Q: The target is a DUF559 domain-containing protein from Aliivibrio: MTLIYNKSKHKTLRQKLRSEVPTAERVLWNKLRRNQLNVKFRRQYGIGRYVCDFYNAEYKLVIELDGDSHFTPEAENYDAIRNEYMRNLGMSVLRFTNQDIMNNINGVIEFILIHIDQLKSE

The starting antibody Fv, numbered sequentially along each chain, is: VH: QVQLQQWGAGLLKPSETLSLTCAVYGGSIIGHSLSWIRQPPGKGLEWIGEIFPSGSTNYNPSLKSRVTMSVDTSKNQFSLKVSSVTAADTAVYFCARAELITYEMDVWGKGTTVTVSS VL: QSVLTQPPSASGTPGQRVSISCSGSSSNIGFSDVWWYQQLPGTAPKLLIFRTDERPSGVPDRFSGSKSGTSASLAISGLRSEDEADYYCAANEVLSNALVFGTGTKVTVL

Predicted complex (target, then binder):
């Protein structure tokens, strides 16, 4: 899976645009919650100055969901600094598109489990 | 106990470079970001920027053109330079470390008063 | 650059509850967590609240934080004379990727 940036400037606006349709976040959370993958995830969890879509503390695993985005110099700088921050923490970051979640949730879960297994063997 | 001790010249003339150093005792800089924050007399707090043990930096855009930070991991020290100072740079300057996961700035230096003559 | 706006002052008598508001925007408080700092006269700031509503070890539970929309609040219940200080909120400003502080609130215990 290739890492994909989502250049979000305003989470409130993105949440508002999604309020009338089940979000990819809710779909993935229904698979992650209650320790279903034998690891605990938290959603909308603060890491440093940032808020992550999903986070597992045991393996330092961040899962980010990308929506539609606009490319601007400010958004690219934000993502670069945010990624460096996560890198300084030793975080592993997996990024999925909304389409990945809505159209292939089983593939997404399998990819997450394979990545967790790789983190365990290190 | 983790302590931050800071030093540097406190009286400057306009156009000079402010230079401050902060040392971390009784703890590590690993797993932390290292910040400088300033407070002009009678005013609020302004975040200047942060540096990581890797040397990566993130500066307040309003100051970015004049600010340079550095870190020396072997000495557990980090430094601030602010070039081309004016009277507007007169402030108490604090160093602080922030735990990276929570961004708790739980340990601060005592502050260095910097006065830029008019 | 956005600044977080706080009332310049607040007051109460011992035992009362005092609340301090912190107004921001969708690009800071509306998107990110909020921190609160206490600054006693002549000292460095001390962290009271992180991640919007969590307390560091050693901070009494009479300090509590919350946020709603683009505003945050610090509440001090059971006000004591040692609570007389300046209080600052802080949040990440996404548009500048910088930590921004509020304007500060001086709490006076009457």
């Amino acid at each position: 899976m290739t890492l994909i940036y989502n250049k979000s400037k305003h989470k409130t606006l993105r949440q508002k645009l999604r309020s009338e349709v089940p979000t990819a976040e809710r779909v993935l959370w229904n698979k992650l919650r209650r320790n279903q993958l034998n690891v605990k995830f938290r959603r909308q969890y603060g890491i440093g100055r940032y808020v992550c879509d999903f986070y597992n503390a045991e393996y330092k695993l961040v899962i980010e969901l990308d929506g539609d985005s606009h490319f601007t110099p400010e958004a690219e700088n934000y993502d670069a600094i945010r990624n460096e921050y996560m890198r300084n923490l030793g975080m592993s970051v997996l990024r999925f598109t909304n389409q990945d979640i809505m159209n292939n949730i089983n593939g997404v879960i399998e990819f997450i489990l394979i990545h967790i297994d790789q983190l365990k063997s290190e | 106990q983790v302590q931050l001790q800071q030093w540097g010249a406190g009286l400057l003339k306009p156009s000079e470079t402010l230079s401050l150093t902060c040392a971390v005792y009784g703890g590590s800089i690993i797993g932390h970001s290292l910040s400088w924050i300033r407070q002009p007399p009678g005013k609020g707090l302004e975040w200047i920027g942060e540096i990581f043990p890797s040397g990566s930096t993130n500066y307040n855009p309003s100051l970015k053109s004049r600010v340079t930070m550095s870190v020396d991991t072997s000495k557990n020290q980090f430094s601030l330079k602010v070039s081309s100072v004016t009277a507007a740079d007169t402030a108490v300057y604090f160093c602080a470390r922030a735990e990276l996961i929570t961004y708790e700035m739980d340990v601060w230096g005592k502050g260095t008063t910097v006065t830029v003559s008019s | 650059q956005s600044v977080l706006t706080q009332p310049p002052s607040a007051s109460g008598t011992p035992g009362q509850r005092v609340s301090i508001s912190c107004s921001g925007s969708s690009s800071n408080i509306g998107f990110s967590d909020v921190w609160w700092y206490q600054q006693l006269p002549g000292t460095a700031p001390k962290l009271l609240i992180f991640r919007t509503d969590e307390r560091p070890s050693g901070v009494p539970d009479r300090f509590s934080g919350s946020k709603s929309g683009t505003s945050a609040s610090l509440a001090i219940s059971g006000l004591r004379s040692e609570d007389e200080a300046d209080y600052y909120c802080a949040a990440n400003e996404v548009l500048s990727n910088a930590l921004v502080f509020g304007t500060g609130t001086k709490v006076t215990v009457l």

A: Nothing here is measured in a lab; every structure and outcome is a computed prediction.

Q: What does light S27T do?

A: Predicted affinity stays about the same, and the parent sequence is kept. Neither serine nor threonine at this CDR-L1 position makes steady contact with the target, so the extra methyl group seems to have nothing to act on.

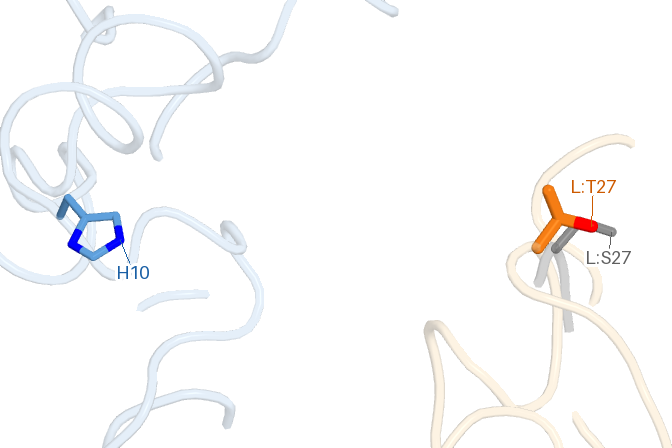
Light S27T near target His10, with the old side chain in gray, the new one in orange and the target in blue. These views use one predicted model apiece and draw its polar contacts as dashes; a bond that most other predictions lack is treated as absent in the text.

Q: And heavy T102N, in CDR-H3?

A: This mutant ranks about level with the parent sequence and is not kept. Both side chains only graze target Gly48. Elsewhere, heavy Ser54 moves its hydrogen bond from target Asn88 to Glu84, and heavy Phe52 also comes to rest against that glutamate, with no apparent net benefit.

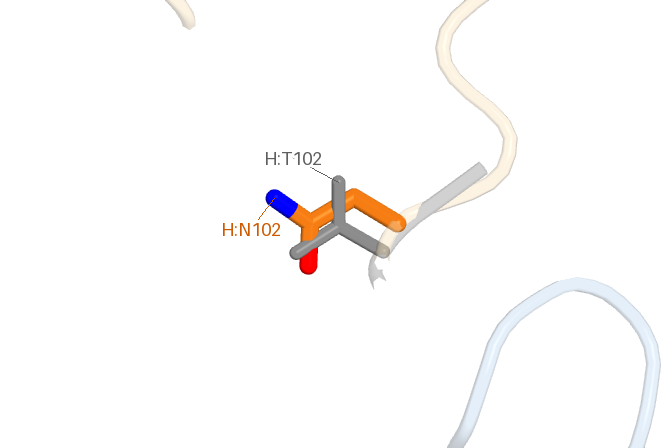
Heavy T102N, with no target residue close enough to be drawn.

Q: What about heavy S54D, light S26L and light N92R together?

A: Predicted affinity falls sharply, and the mutant cannot be placed reliably on the target. In the parent sequence, heavy Ser54 hydrogen-bonds to target Asn88, light Ser26 has no steady contact, and light Asn92 in CDR-L3 lies against target Arg49 and hydrogen-bonds to it. Putting one arginine beside another could cause crowding and repulsion, but the three effects cannot be separated.

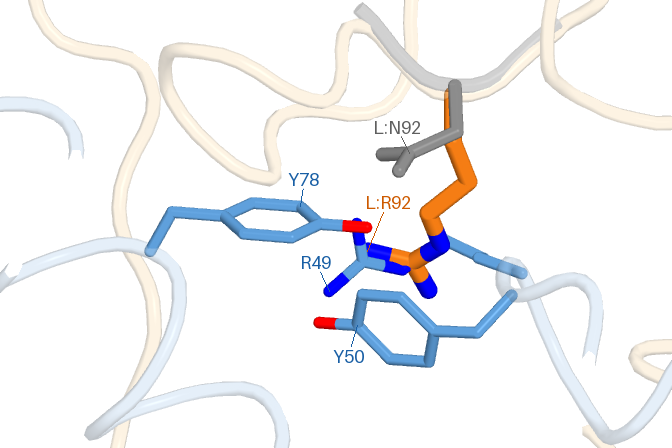
Light N92R laid onto the parent pose, with target Arg49, Tyr50 and Tyr78.

Q: How does the combination of heavy F52A, N58L and T102Y fare?

A: It ranks worse, again without a dependable pose. Alanine removes the CDR-H2 ring that rests on target Tyr85 and Asn88, leucine replaces an asparagine touching target Ile81, and tyrosine adds bulk near target Gly48. Lost aromatic packing is a plausible cause, though any of the three may contribute.

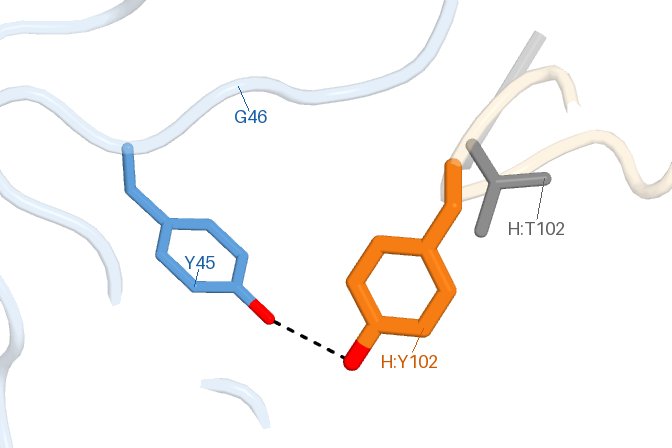
Heavy T102Y with target Tyr45 and Gly46.

Q: What happens with light F31Y?

A: It is expected to enhance affinity and joins the parent sequence. The phenylalanine in CDR-L1 only brushes target Val51 and Tyr78, whereas the tyrosine settles against target Leu17. The ring may be better seated there, enough to outweigh the loss of the hydrogen bond between heavy Ser54 and target Asn88.

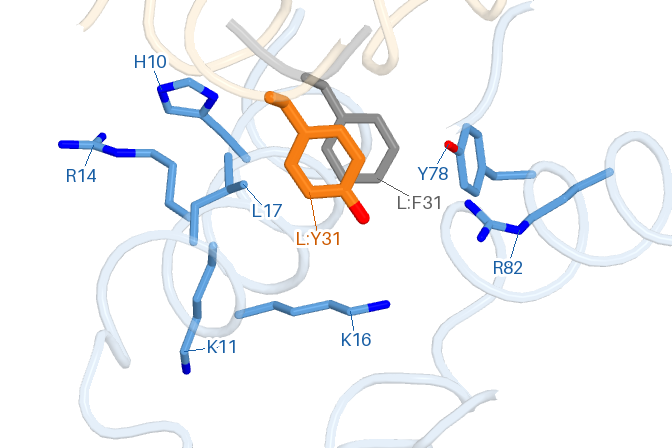
Light F31Y among target residues including Arg14, Leu17, Tyr78 and Arg82.

Q: And light R51T, in CDR-L2?

A: Predicted affinity falls, so the arginine stays. It lies along target Tyr45 and hydrogen-bonds to the backbone of target Gly46, while threonine keeps no steady contact. The shorter side chain probably cannot span the gap.

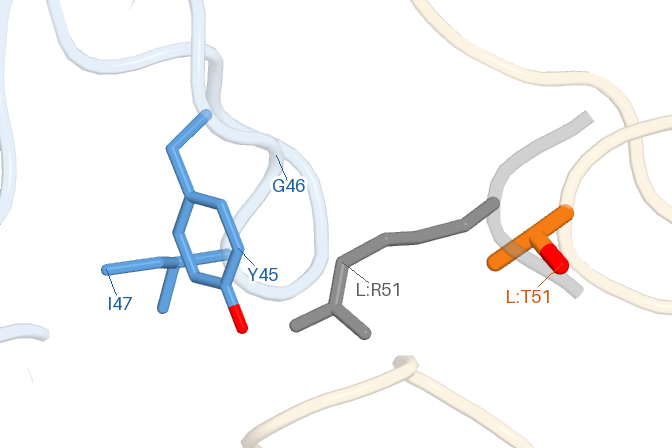
Light R51T with target Tyr45, Gly46 and Ile47.

Q: What does heavy L100I do?

A: The mutant ranks better and becomes the parent sequence. Isoleucine keeps this CDR-H3 position's backbone hydrogen bond with target Gly48 and its packing against Leu89, but gives up the contacts with target Tyr85 and Asn88. The pose shifts: heavy Tyr103 gains a hydrogen bond to target Arg49, heavy Phe52 reaches target Leu89, and light Asn92 meets target Tyr50. Some contacts go, including the bond from heavy Ser56 to target Glu84. Branching closer to the backbone may help by reseating the whole interface.

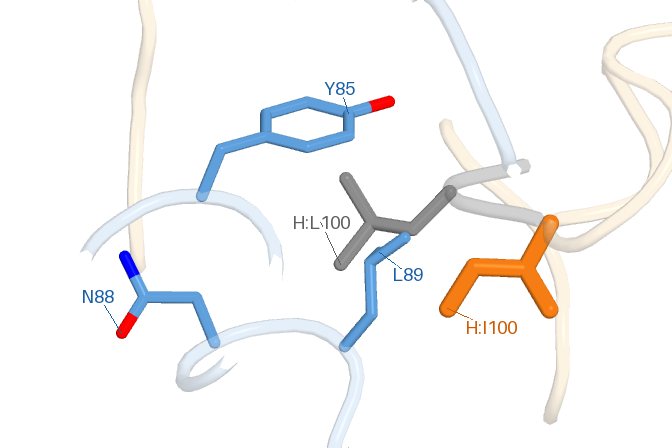
Heavy L100I with target Tyr85, Asn88 and Leu89.

Q: What about heavy Y103L, in the same loop?

A: A large drop in affinity is predicted. Leucine still touches target Gly48 and Arg49, but cannot make the tyrosine's hydrogen bond to that arginine. The pose moves, and although light Tyr31 picks up target Val51, light-chain contacts with target Tyr45 and Tyr50 are lost. An aromatic ring with a hydroxyl probably suits the flat, charged end of an arginine better than an aliphatic group does.

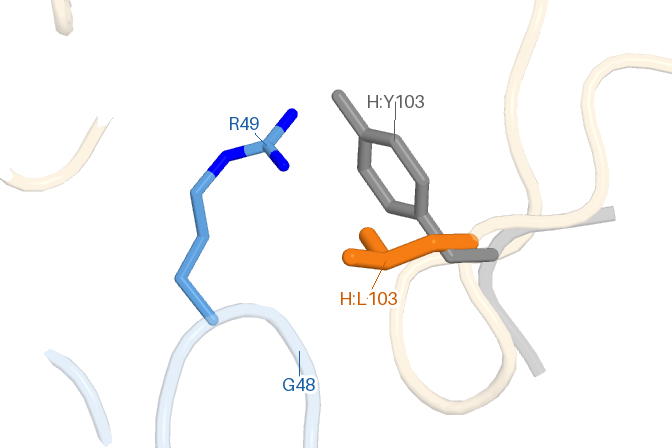
Heavy Y103L with target Gly48 and Arg49, the old binder laid onto the new pose.

Q: How does light R51N compare with the parent sequence?

A: It ranks worse. The arginine now hydrogen-bonds to target Tyr45 as well as stacking against it and bonding to the Gly46 backbone. Asparagine holds none of these contacts, which suggests that polarity without length is not enough here.

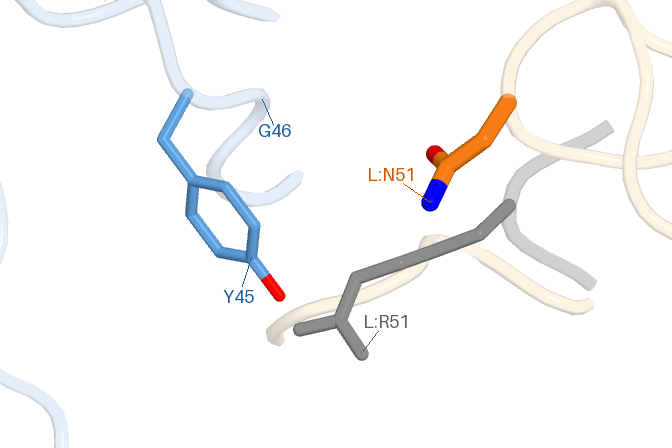
Light R51N with target Tyr45 and Gly46.

Q: And light N97Y, in CDR-L3?

A: This mutation is expected to reduce affinity greatly. Tyrosine retains the backbone hydrogen bond to target Arg49 and lies against Arg49, Tyr50 and Ile81, but the asparagine's side-chain bonds to the first two disappear. The pose shifts, and light Asn92 and Val94 lose hold of target Tyr50. A compact amide seems to fit where a large ring disturbs its neighbors.

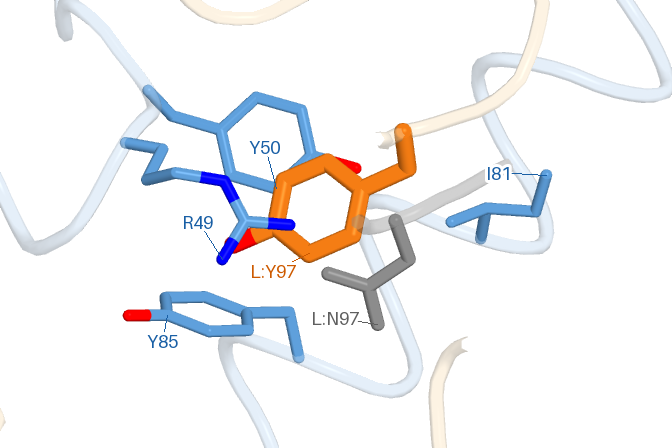
Light N97Y with target Arg49, Tyr50, Ile81 and Tyr85.

Q: What does heavy Y103E give?

A: It ranks far worse, and no trustworthy pose emerges. Glutamate could in principle pair with target Arg49, but it lacks the ring that covers target Gly48 and Arg49. Together with the leucine result, this suggests that neither opposite charge nor hydrophobic bulk alone replaces the tyrosine.

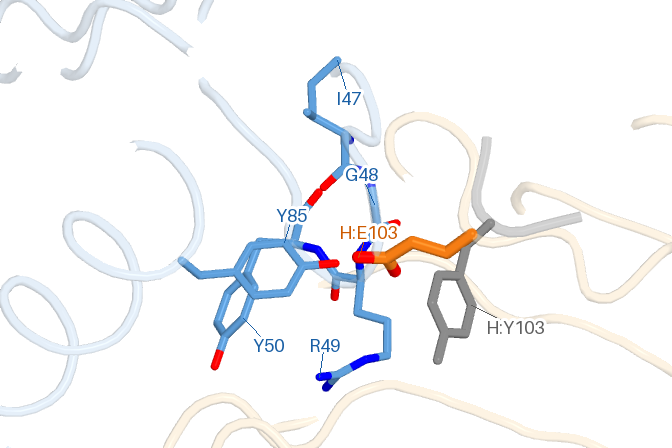
Heavy Y103E laid onto the parent pose, with target Ile47, Gly48, Arg49, Tyr50 and Tyr85.

Q: What about heavy I100P with light S26M and light R51K?

A: Predicted affinity rises, and all three enter the parent sequence. Heavy Pro100 only skims target Gly48, Tyr85 and Leu89, without the isoleucine's backbone bond, and light Met26 has no steady contact. Light Lys51 loses the hydrogen bond to target Tyr45, yet still lies against it and reaches the Gly46 backbone. Elsewhere, framework residue heavy Trp47 meets target Arg49 and light Asn97 meets target Tyr85, while some contacts with target Tyr50 go. Proline may stiffen CDR-H3 usefully, but the contacts do not clearly explain the gain, and no single mutation can take the credit.

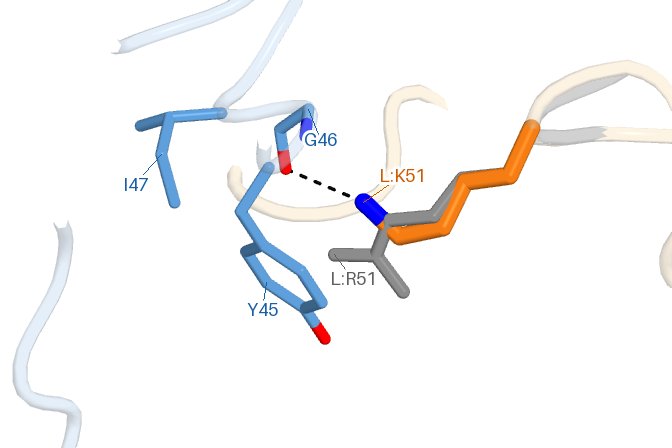
Light R51K with target Tyr45, Gly46 and Ile47, the old binder laid onto the new pose.

Q: How does light L99W fare?

A: Predicted affinity falls steeply, leaving the mutant's placement uncertain. The leucine in CDR-L3 sits against target Arg49, which is already surrounded by residues from both chains. There is probably no room for tryptophan.

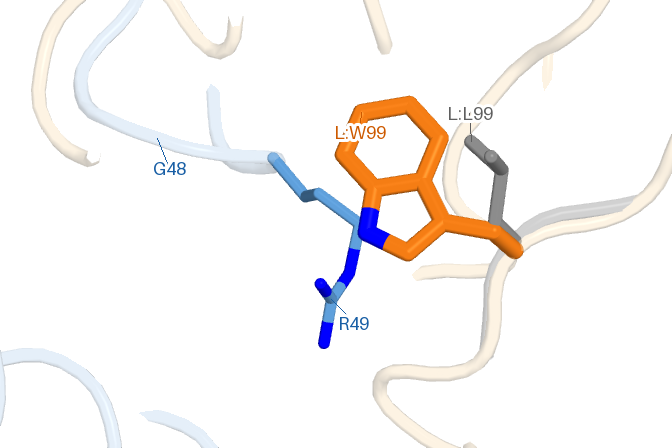
Light L99W laid onto the parent pose, with target Gly48 and Arg49.

Q: And light S32T, in CDR-L1?

A: The mutant ranks worse. Serine makes only glancing contact with target Arg49 and Val51, while threonine presses on that valine and the pose shifts. CDR-H2 gains contacts with target Glu84, Tyr85 and Asn88, but heavy Tyr103 loses its bond to target Arg49 and light Val94 lets go of target Tyr50. The lost contacts appear to matter more than the new ones.

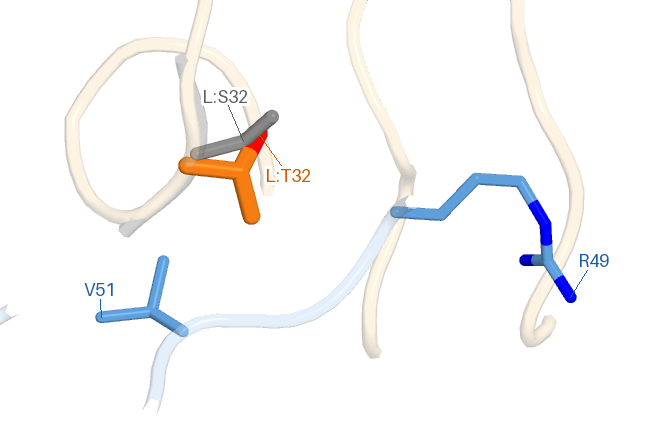
Light S32T with target Arg49 and Val51, the old binder laid onto the new pose.

Q: What happens with heavy S56D, heavy I101T and light N97F?

A: Together they are expected to reduce affinity by a wide margin. Heavy Asp56 keeps the hydrogen bond to target Asn88 but brings a negative charge close to target Glu84. Heavy Thr101 keeps the backbone bond with target Gly48 but loses the packing against Met91. Light Phe97 packs broadly yet cannot form the side-chain bond to target Arg49. Despite new contacts from heavy Ser54 and Pro100, heavy Tyr103 loses its bond to target Arg49 and light Val94 parts from target Tyr50. This resembles light N97Y, though all three mutations may share the cost.

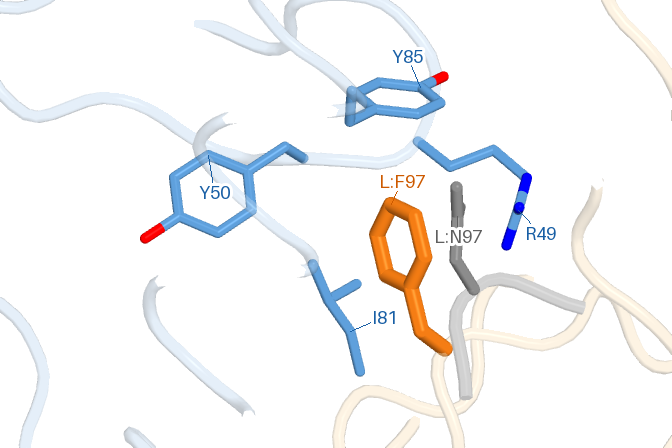
Light N97F with target Arg49, Tyr50, Ile81 and Tyr85.

Q: Which sequence ranks best overall?

A: The one carrying heavy L100P and light S26M, F31Y and R51K. It ranks far better than the start, and its interface is predicted with confidence: VH: QVQLQQWGAGLLKPSETLSLTCAVYGGSIIGHSLSWIRQPPGKGLEWIGEIFPSGSTNYNPSLKSRVTMSVDTSKNQFSLKVSSVTAADTAVYFCARAEPITYEMDVWGKGTTVTVSS VL: QSVLTQPPSASGTPGQRVSISCSGSMSNIGYSDVWWYQQLPGTAPKLLIFKTDERPSGVPDRFSGSKSGTSASLAISGLRSEDEADYYCAANEVLSNALVFGTGTKVTVL

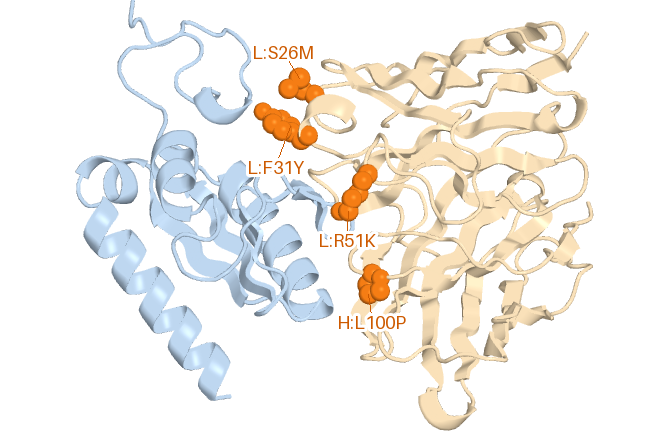
The whole final complex, with the target in pale blue, the binder in pale orange and the side chains that differ from the start as orange spheres.

Q: What does this target want from a binder?

A: The predictions favor a close-fitting pocket around target Arg49. Heavy Glu50 supplies the salt bridge, heavy Tyr103 a ring and a hydrogen bond, light Asn92 and Asn97 compact polar groups, and heavy Trp47 and light Leu99 the nonpolar walls. On either side, backbone hydrogen bonds join heavy Ile101 to target Gly48 and light Val94 to target Tyr50.

Farther out, they favor a long, positive side chain at light position 51 to reach target Tyr45 and Gly46. The target's helical face is covered by aromatic heavy Phe52 at Tyr85, Asn88 and Leu89, and by aliphatic light Val94 and Leu95 at Tyr78. Tyrosine is preferred to phenylalanine at light position 31, although its contact with target Leu17 does not persist in the final model. At heavy position 100, isoleucine ranks above leucine, while proline is supported only in combination.

The predictions argue against shortening light position 51, replacing heavy Tyr103, or adding bulk at light positions 32, 97 and 99. Like charges beside target Arg49 or Glu84 also look unfavorable, though that evidence comes only from combined mutations. Extra packing tends not to pay when it costs the hydrogen bonds around target Arg49 and Tyr50.